Engineer: The target is a phospholipase A2 from Sarcopterygii: MKLLTCLATIYVLAVAMVHGNMFQYGSMIYVTTRRNILTDYNSYGCYCGTSGRGQPIDATDRCCQKHDCCYERLIAQGCKPKTETYKFHLKQGGISCIASTRKRCEKLICCDLAAALCFRRASKSYKKSNHYYSSSKCTGTKPQC

The starting design is a 63-residue minibinder: MEEYKKQLESMKETNEKLKEAGVPKETRQTLGFGKEEMMQLIKEAEGITDDSEAEKKMNELFD

How does it sit?

Analyst: Every structure and binding effect here is a model's prediction, with no assay behind it. The binder's first helix lies across the target, its S10 hydrogen-bonding to target Q24 and its E13 forming a salt bridge with target K87. Target F23 is the hub, surrounded by binder M11, T14, N15, L18, F62 and the loop residues L31 and F33. From the second helix, binder T30 hydrogen-bonds to target N36.

Engineer: The first step is L to M at position 31 and E to L at 37. Binder L31 rests against target F23, S27 and Y30; E37, in the third helix, grazes target V12, V15 and L38. Is this likely to harm binding?

Analyst: Yes, likely harmful. No reliable pose emerges, so contacts cannot explain it, though flexible methionine may fit less snugly.

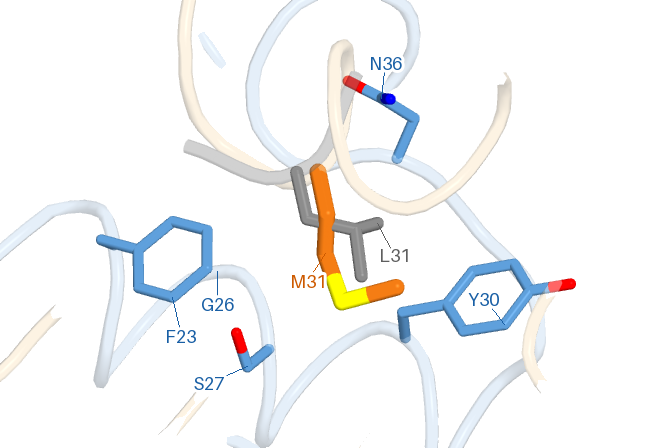
L to M at position 31 beside target F23, S27 and Y30, with the old side chain gray, the new orange and target residues blue. In every panel, a dashed line is a polar contact in that particular model; a bond that most other predictions lack is treated as absent in the text.

Engineer: Next come E to Q at position 13, L to F at 18 and L to A at 31. Binder E13 pairs with target K87, and both leucines touch target F23 and S27. How well does this bind?

Analyst: Probably less well than the start. Its placement is uncertain; losing a charge pair or reshaping the hydrophobic cluster could be responsible.

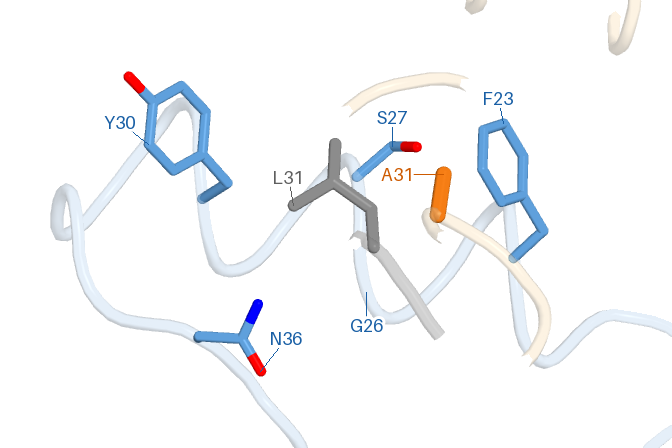
L to A at position 31, overlaid on the earlier pose, near target F23 and Y30.

Engineer: Binder M11 touches target F23, and binder F33 touches target M22 and F23. True or false: M to E at position 11 with F to Y at 33 would favor binding.

Analyst: False; it is predicted to disfavor binding strongly, leaving no dependable pose. Polar groups probably suit this greasy patch poorly.

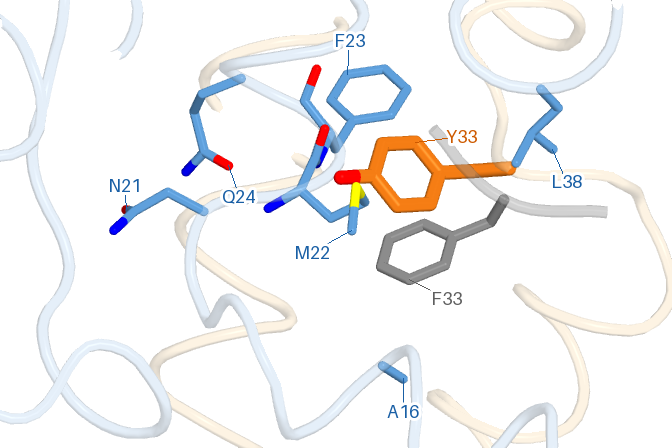
F to Y at position 33, overlaid on the earlier pose, near target M22 and F23.

Engineer: Take A to Y at position 21 and E to H at 37. The alanine, in the first helix, only brushes target L90, and the glutamate skims target V12, V15 and L38. Is harm likely?

Analyst: No, likely beneficial, and this becomes the running best. Binder Y21 lies against target V31 and L90, while binder H37 makes no lasting contact. The tyrosine ring plausibly covers hydrophobic surface that alanine cannot reach, but neither replacement is tested alone.

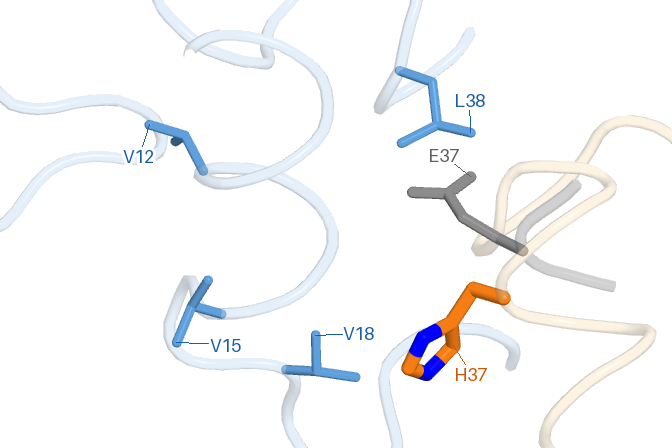
E to H at position 37 near target V12, V15 and L38.

Engineer: Now M to G at position 11, T to I at 27 and L to S at 31, where the old residues together cover target F23, S27 and Y30. How does binding fare?

Analyst: Probably far less well, with no trustworthy pose. Two large hydrophobic side chains disappear, and glycine may also loosen the helix.

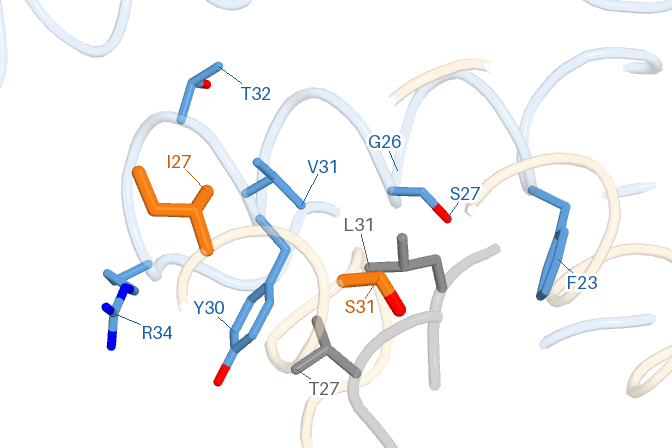
L to S at position 31 and T to I at 27 near target F23 and Y30.

Engineer: Binder K17 leans on target F88, and binder F62, in the fourth helix, on target F23. True or false: K to L at position 17 with F to Y at 62 would improve on the running best.

Analyst: False; predicted binding is about the same, so neither is kept. Binder L17 scarcely reaches target F88, while binder Y62 still meets target F23, presumably because the ring remains.

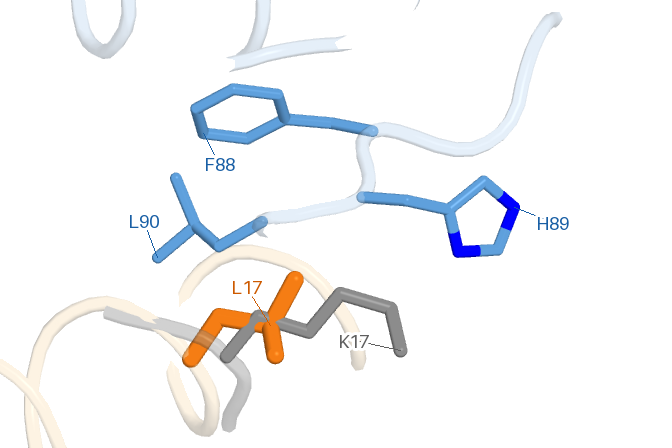
K to L at position 17 near target F88, H89 and L90.

Engineer: Binder Y21 covers target V31 and L90, and the loop's G32 skims target M22, F23, I37 and L38. Is Y to F at position 21 with G to P at 32 likely to hurt?

Analyst: Yes, likely very harmful, and no clear pose emerges. Proline may forbid a loop shape that glycine allows, although the lost hydroxyl could matter too.

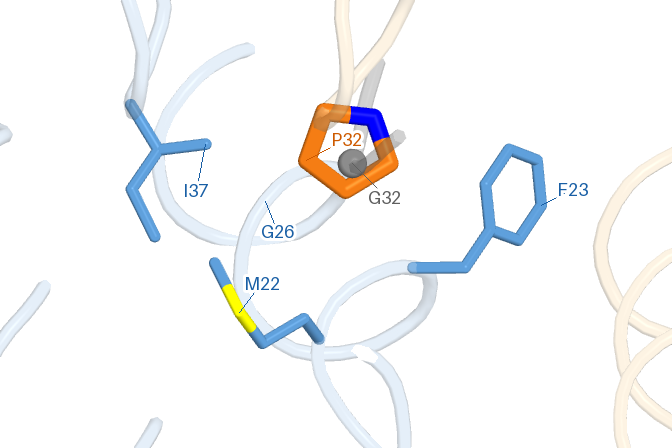
G to P at position 32 near target M22, F23 and I37.

Engineer: That glycine and binder F33 both adjoin target M22 and F23. After G to T at position 32 and F to Y at 33, how well does it bind?

Analyst: Probably less well. Binder T32 meets target F23, but binder Y33 keeps only target M22. The first helix also loses contacts with target T83, G20 and F88, suggesting that a bulkier loop shifts the binder.

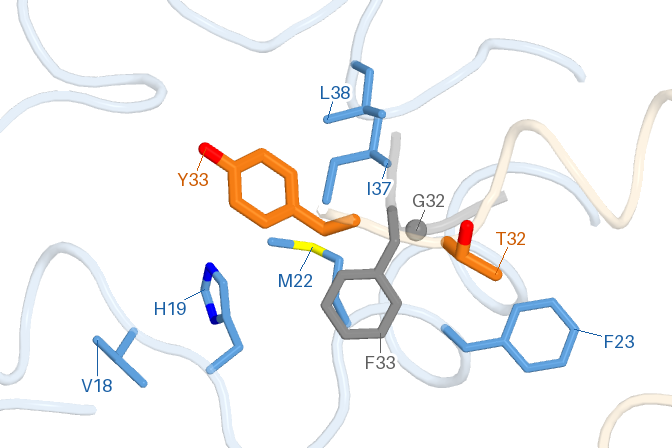
F to Y at position 33 and G to T at 32 near target M22 and F23.

Engineer: True or false: K to Q at position 17, where the lysine rests on target F88, would favor binding.

Analyst: True, as predicted, and it joins the running best. Binder Q17 hydrogen-bonds to the backbone of target F88 and L90 and touches target H89. An amide can both donate and accept hydrogen bonds, which probably suits this exposed backbone better than lysine or leucine.

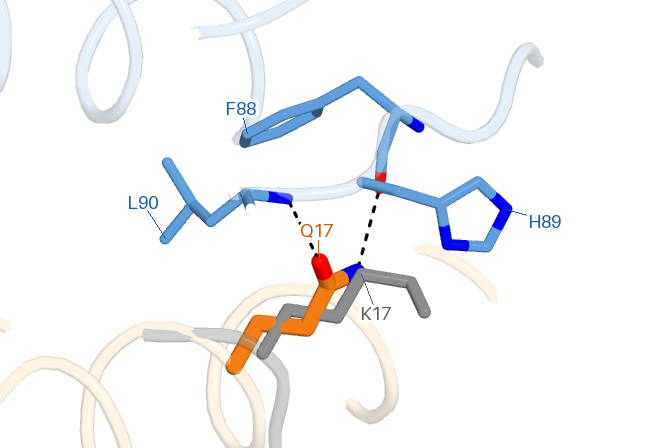
K to Q at position 17 near target F88, H89 and L90.

Engineer: Binder T30 hydrogen-bonds to target N36 through both backbone and side chain. Is T to N at position 30 likely to be harmful?

Analyst: No, likely neutral, and the running best stands. Only the backbone bond survives, so the other may contribute little.

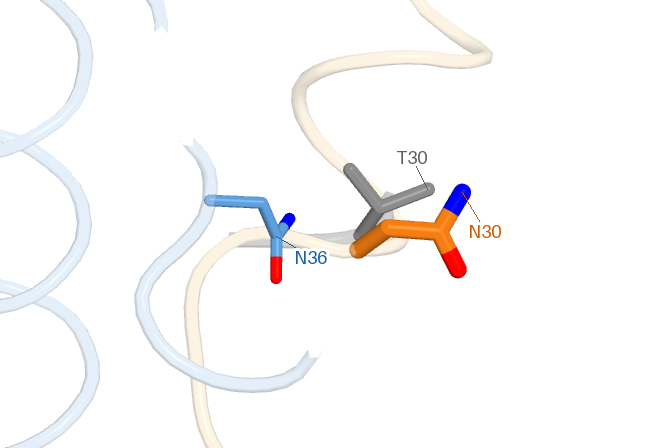
T to N at position 30 beside target N36.

Engineer: The next step is L to I at position 31, G to S at 34 and H to E at 37. The leucine touches target F23, S27 and Y30, the loop glycine grazes target L38, and the histidine has no regular partner. How well does this bind?

Analyst: Probably better, and all three carry forward. Binder I31 keeps those contacts and adds target G26, while positions 34 and 37 engage no more than before. Nearby contacts shift, with binder K6 reaching target T85 and some hydrogen bonding to target Y86 and N36 lost. Isoleucine's branching may fit better, but its share is not isolated.

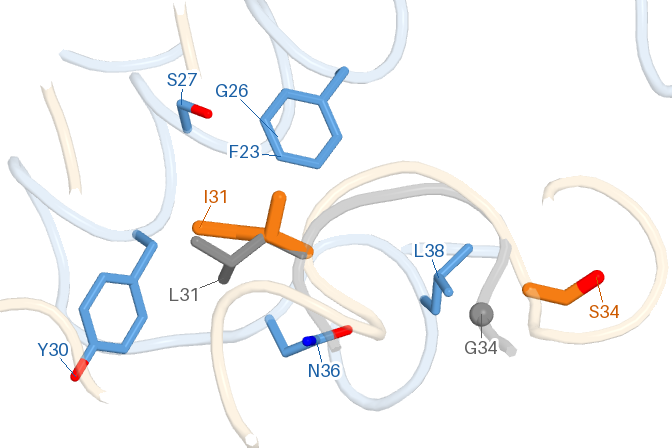
L to I at position 31 and G to S at 34 near target F23, G26 and L38.

Engineer: Binder E3 touches target T83, and binder T30 now holds target N36 by backbone alone. True or false: E to D at position 3 with T to N at 30 would favor binding.

Analyst: True, by prediction, and both enter the running best. Those contacts persist and binder K6 leaves target T85, so the contacts do not explain the gain.

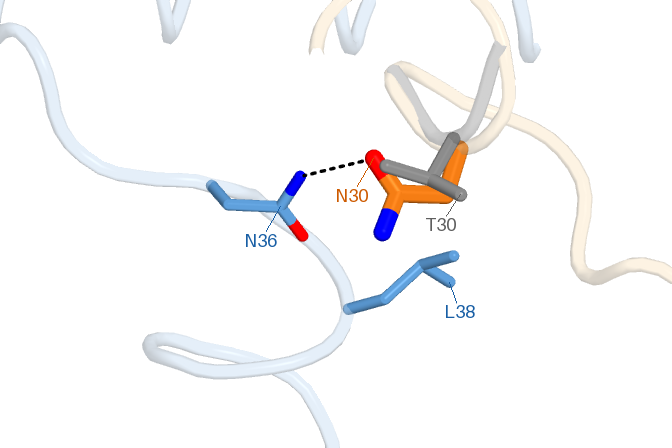
T to N at position 30 near target N36 and L38.

Engineer: Consider Q to E at position 17, Y to A at 21 and I to L at 31. The glutamine bonds to target backbone, the tyrosine covers target V31 and L90, and the isoleucine meets target F23, S27 and Y30. Is this likely to hurt?

Analyst: Yes, likely very harmful. Binder E17 bonds to target H89 and the L90 backbone but loses target F88. Binder A21 hardly reaches target L90, and binder L31 keeps the same partners. Losing the amide and ring may outweigh contacts gained elsewhere.

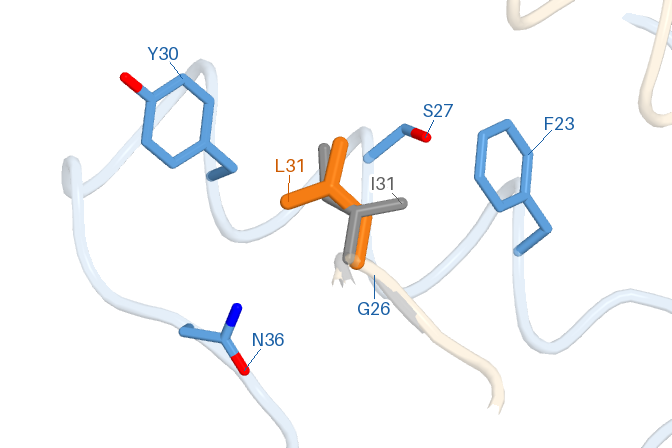
I to L at position 31 near target F23, S27 and Y30.

Engineer: Now R to E at position 28, F to L at 33 and Q to N at 40. The arginine brushes target F23, the phenylalanine sits against target M22 and F23, and the glutamine lacks a stable contact. How does it bind?

Analyst: Probably far less well, with no settled pose. The missing ring or the reversed charge in the second helix could be the cause.

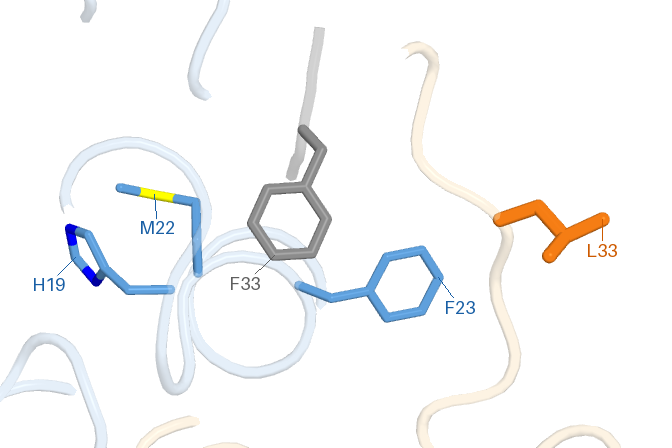
F to L at position 33, overlaid on the earlier pose, near target M22 and F23.

Engineer: Binder L18 touches target F23 and S27, binder E20 nothing consistently, and binder F33 target M22 and F23. True or false: L to A at position 18, E to D at 20 and F to Y at 33 would favor binding.

Analyst: False; they are expected to disfavor it greatly. Binder Y33 adds target V18 and a hydrogen bond to the target H19 backbone, but binder A18 merely grazes target L90. Uncovering target F23 may cost more than those additions repay.

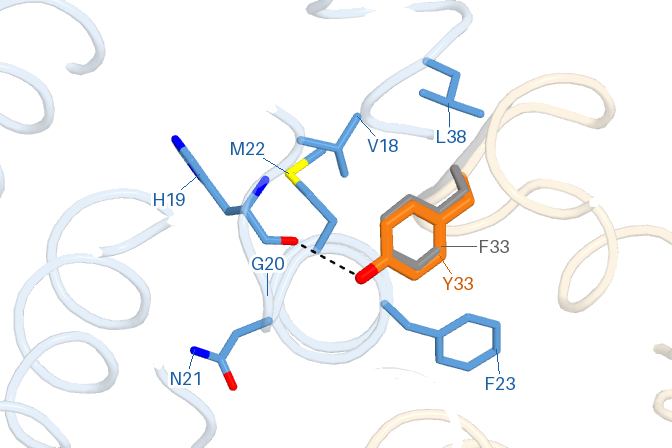
F to Y at position 33 near target V18, H19, M22 and F23.

Engineer: Next are Y to V at position 4, I to R at 31 and Q to M at 40. Only the isoleucine has steady partners, target F23, S27 and Y30. Is harm likely?

Analyst: Yes, likely severe. The pose is unresolved, but burying arginine's charge between aromatic rings could be costly.

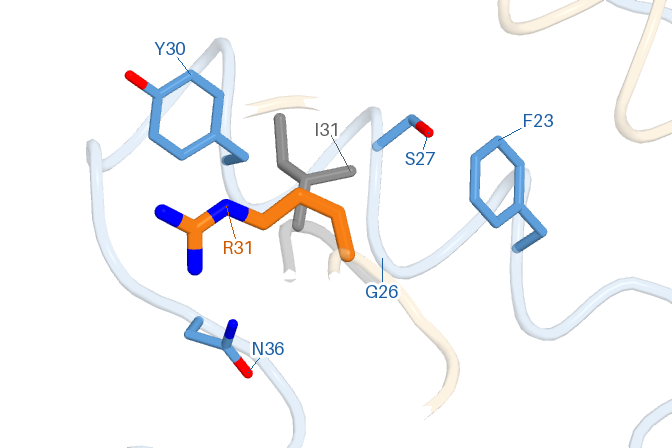
I to R at position 31 near target F23, S27 and Y30.

Engineer: Binder D3 touches target T83, binder I31 that same aromatic patch, and binder Q40 nothing steadily. After D to E at position 3, I to K at 31 and Q to N at 40, how well does it bind?

Analyst: Probably far less well. Binder K31 trades target S27 for G26, with contacts at the other two positions unchanged. A charge may again suit this patch poorly.

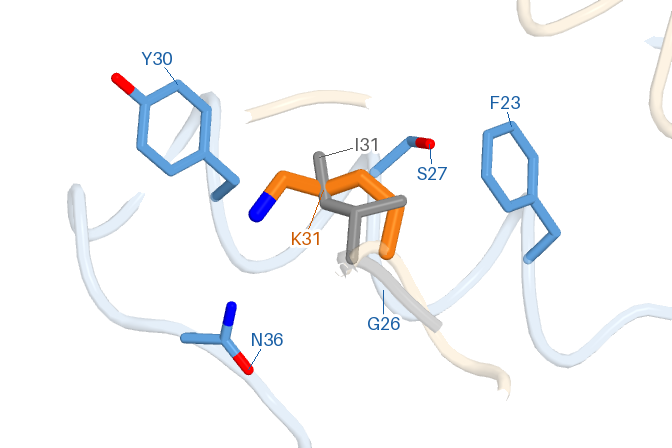
I to K at position 31 near target F23, G26 and Y30.

Engineer: True or false: D to E at position 3, beside target T83, with I to L at 31, against target F23, S27 and Y30, would favor binding.

Analyst: False; modelled binding weakens. Both keep their partners, so contacts offer no explanation, though each replacement undoes part of an earlier favorable step.

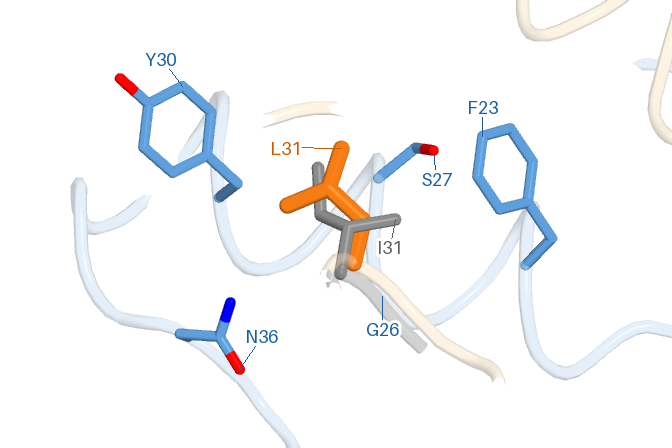
I to L at position 31 beside target F23, G26 and Y30.

Engineer: Binder N30 holds target N36 through its backbone, and binder I31 meets target F23, S27 and Y30. Is N to L at position 30 with I to T at 31 likely to be harmful?

Analyst: Yes, likely very harmful. The backbone bond remains, but binder T31 exchanges target Y30 for G26, and binder E37 loses a contact with target V18. Threonine may be too small and polar to span both rings.

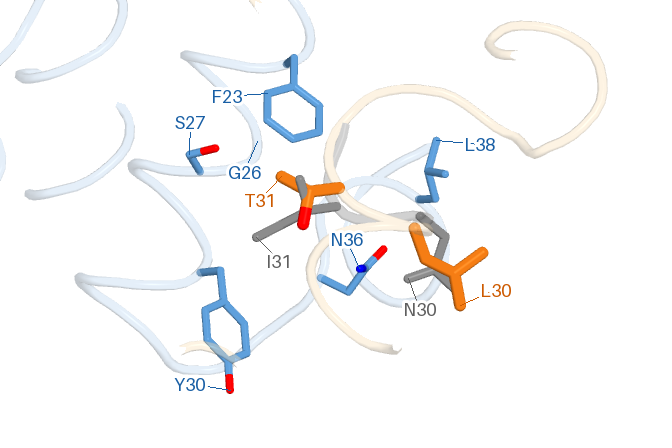
I to T at position 31 and N to L at 30 near target F23, Y30 and N36.

Engineer: Which design is best overall?

Analyst: The one carrying D3, Q17, Y21, N30, I31 and S34, with position 37 back at glutamate. It has a confidently modelled interface and is predicted to bind far better than the start: MEDYKKQLESMKETNEQLKEYGVPKETRQNIGFSKEEMMQLIKEAEGITDDSEAEKKMNELFD

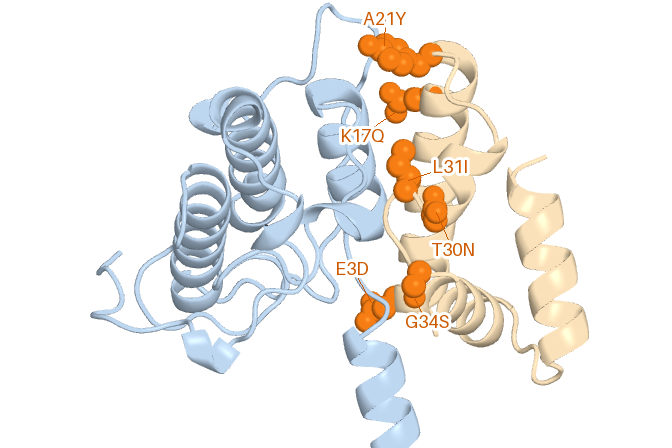
The final complex, target pale blue and binder pale orange, with side chains that differ from the start as orange spheres.

Engineer: What does this target want from a binder?

Analyst: The predictions favor a hydrophobic collar around target F23, built from binder M11, L18, I31, F33 and an aromatic ring at 62, with the isoleucine also reaching target Y30. They favor an amide at binder position 17 for the backbone of target F88 and L90, the only gain traced to a single replacement. Tyrosine at 21, covering target V31 and L90, appears useful too, while binder D3 and N30 help as a pair for unclear reasons.

They disfavor designs that shrink the collar, put charged or small polar residues into it, or replace binder G32 or F33, even with tyrosine at 33. Those warnings come from combined replacements, so the blame at any one position remains an inference.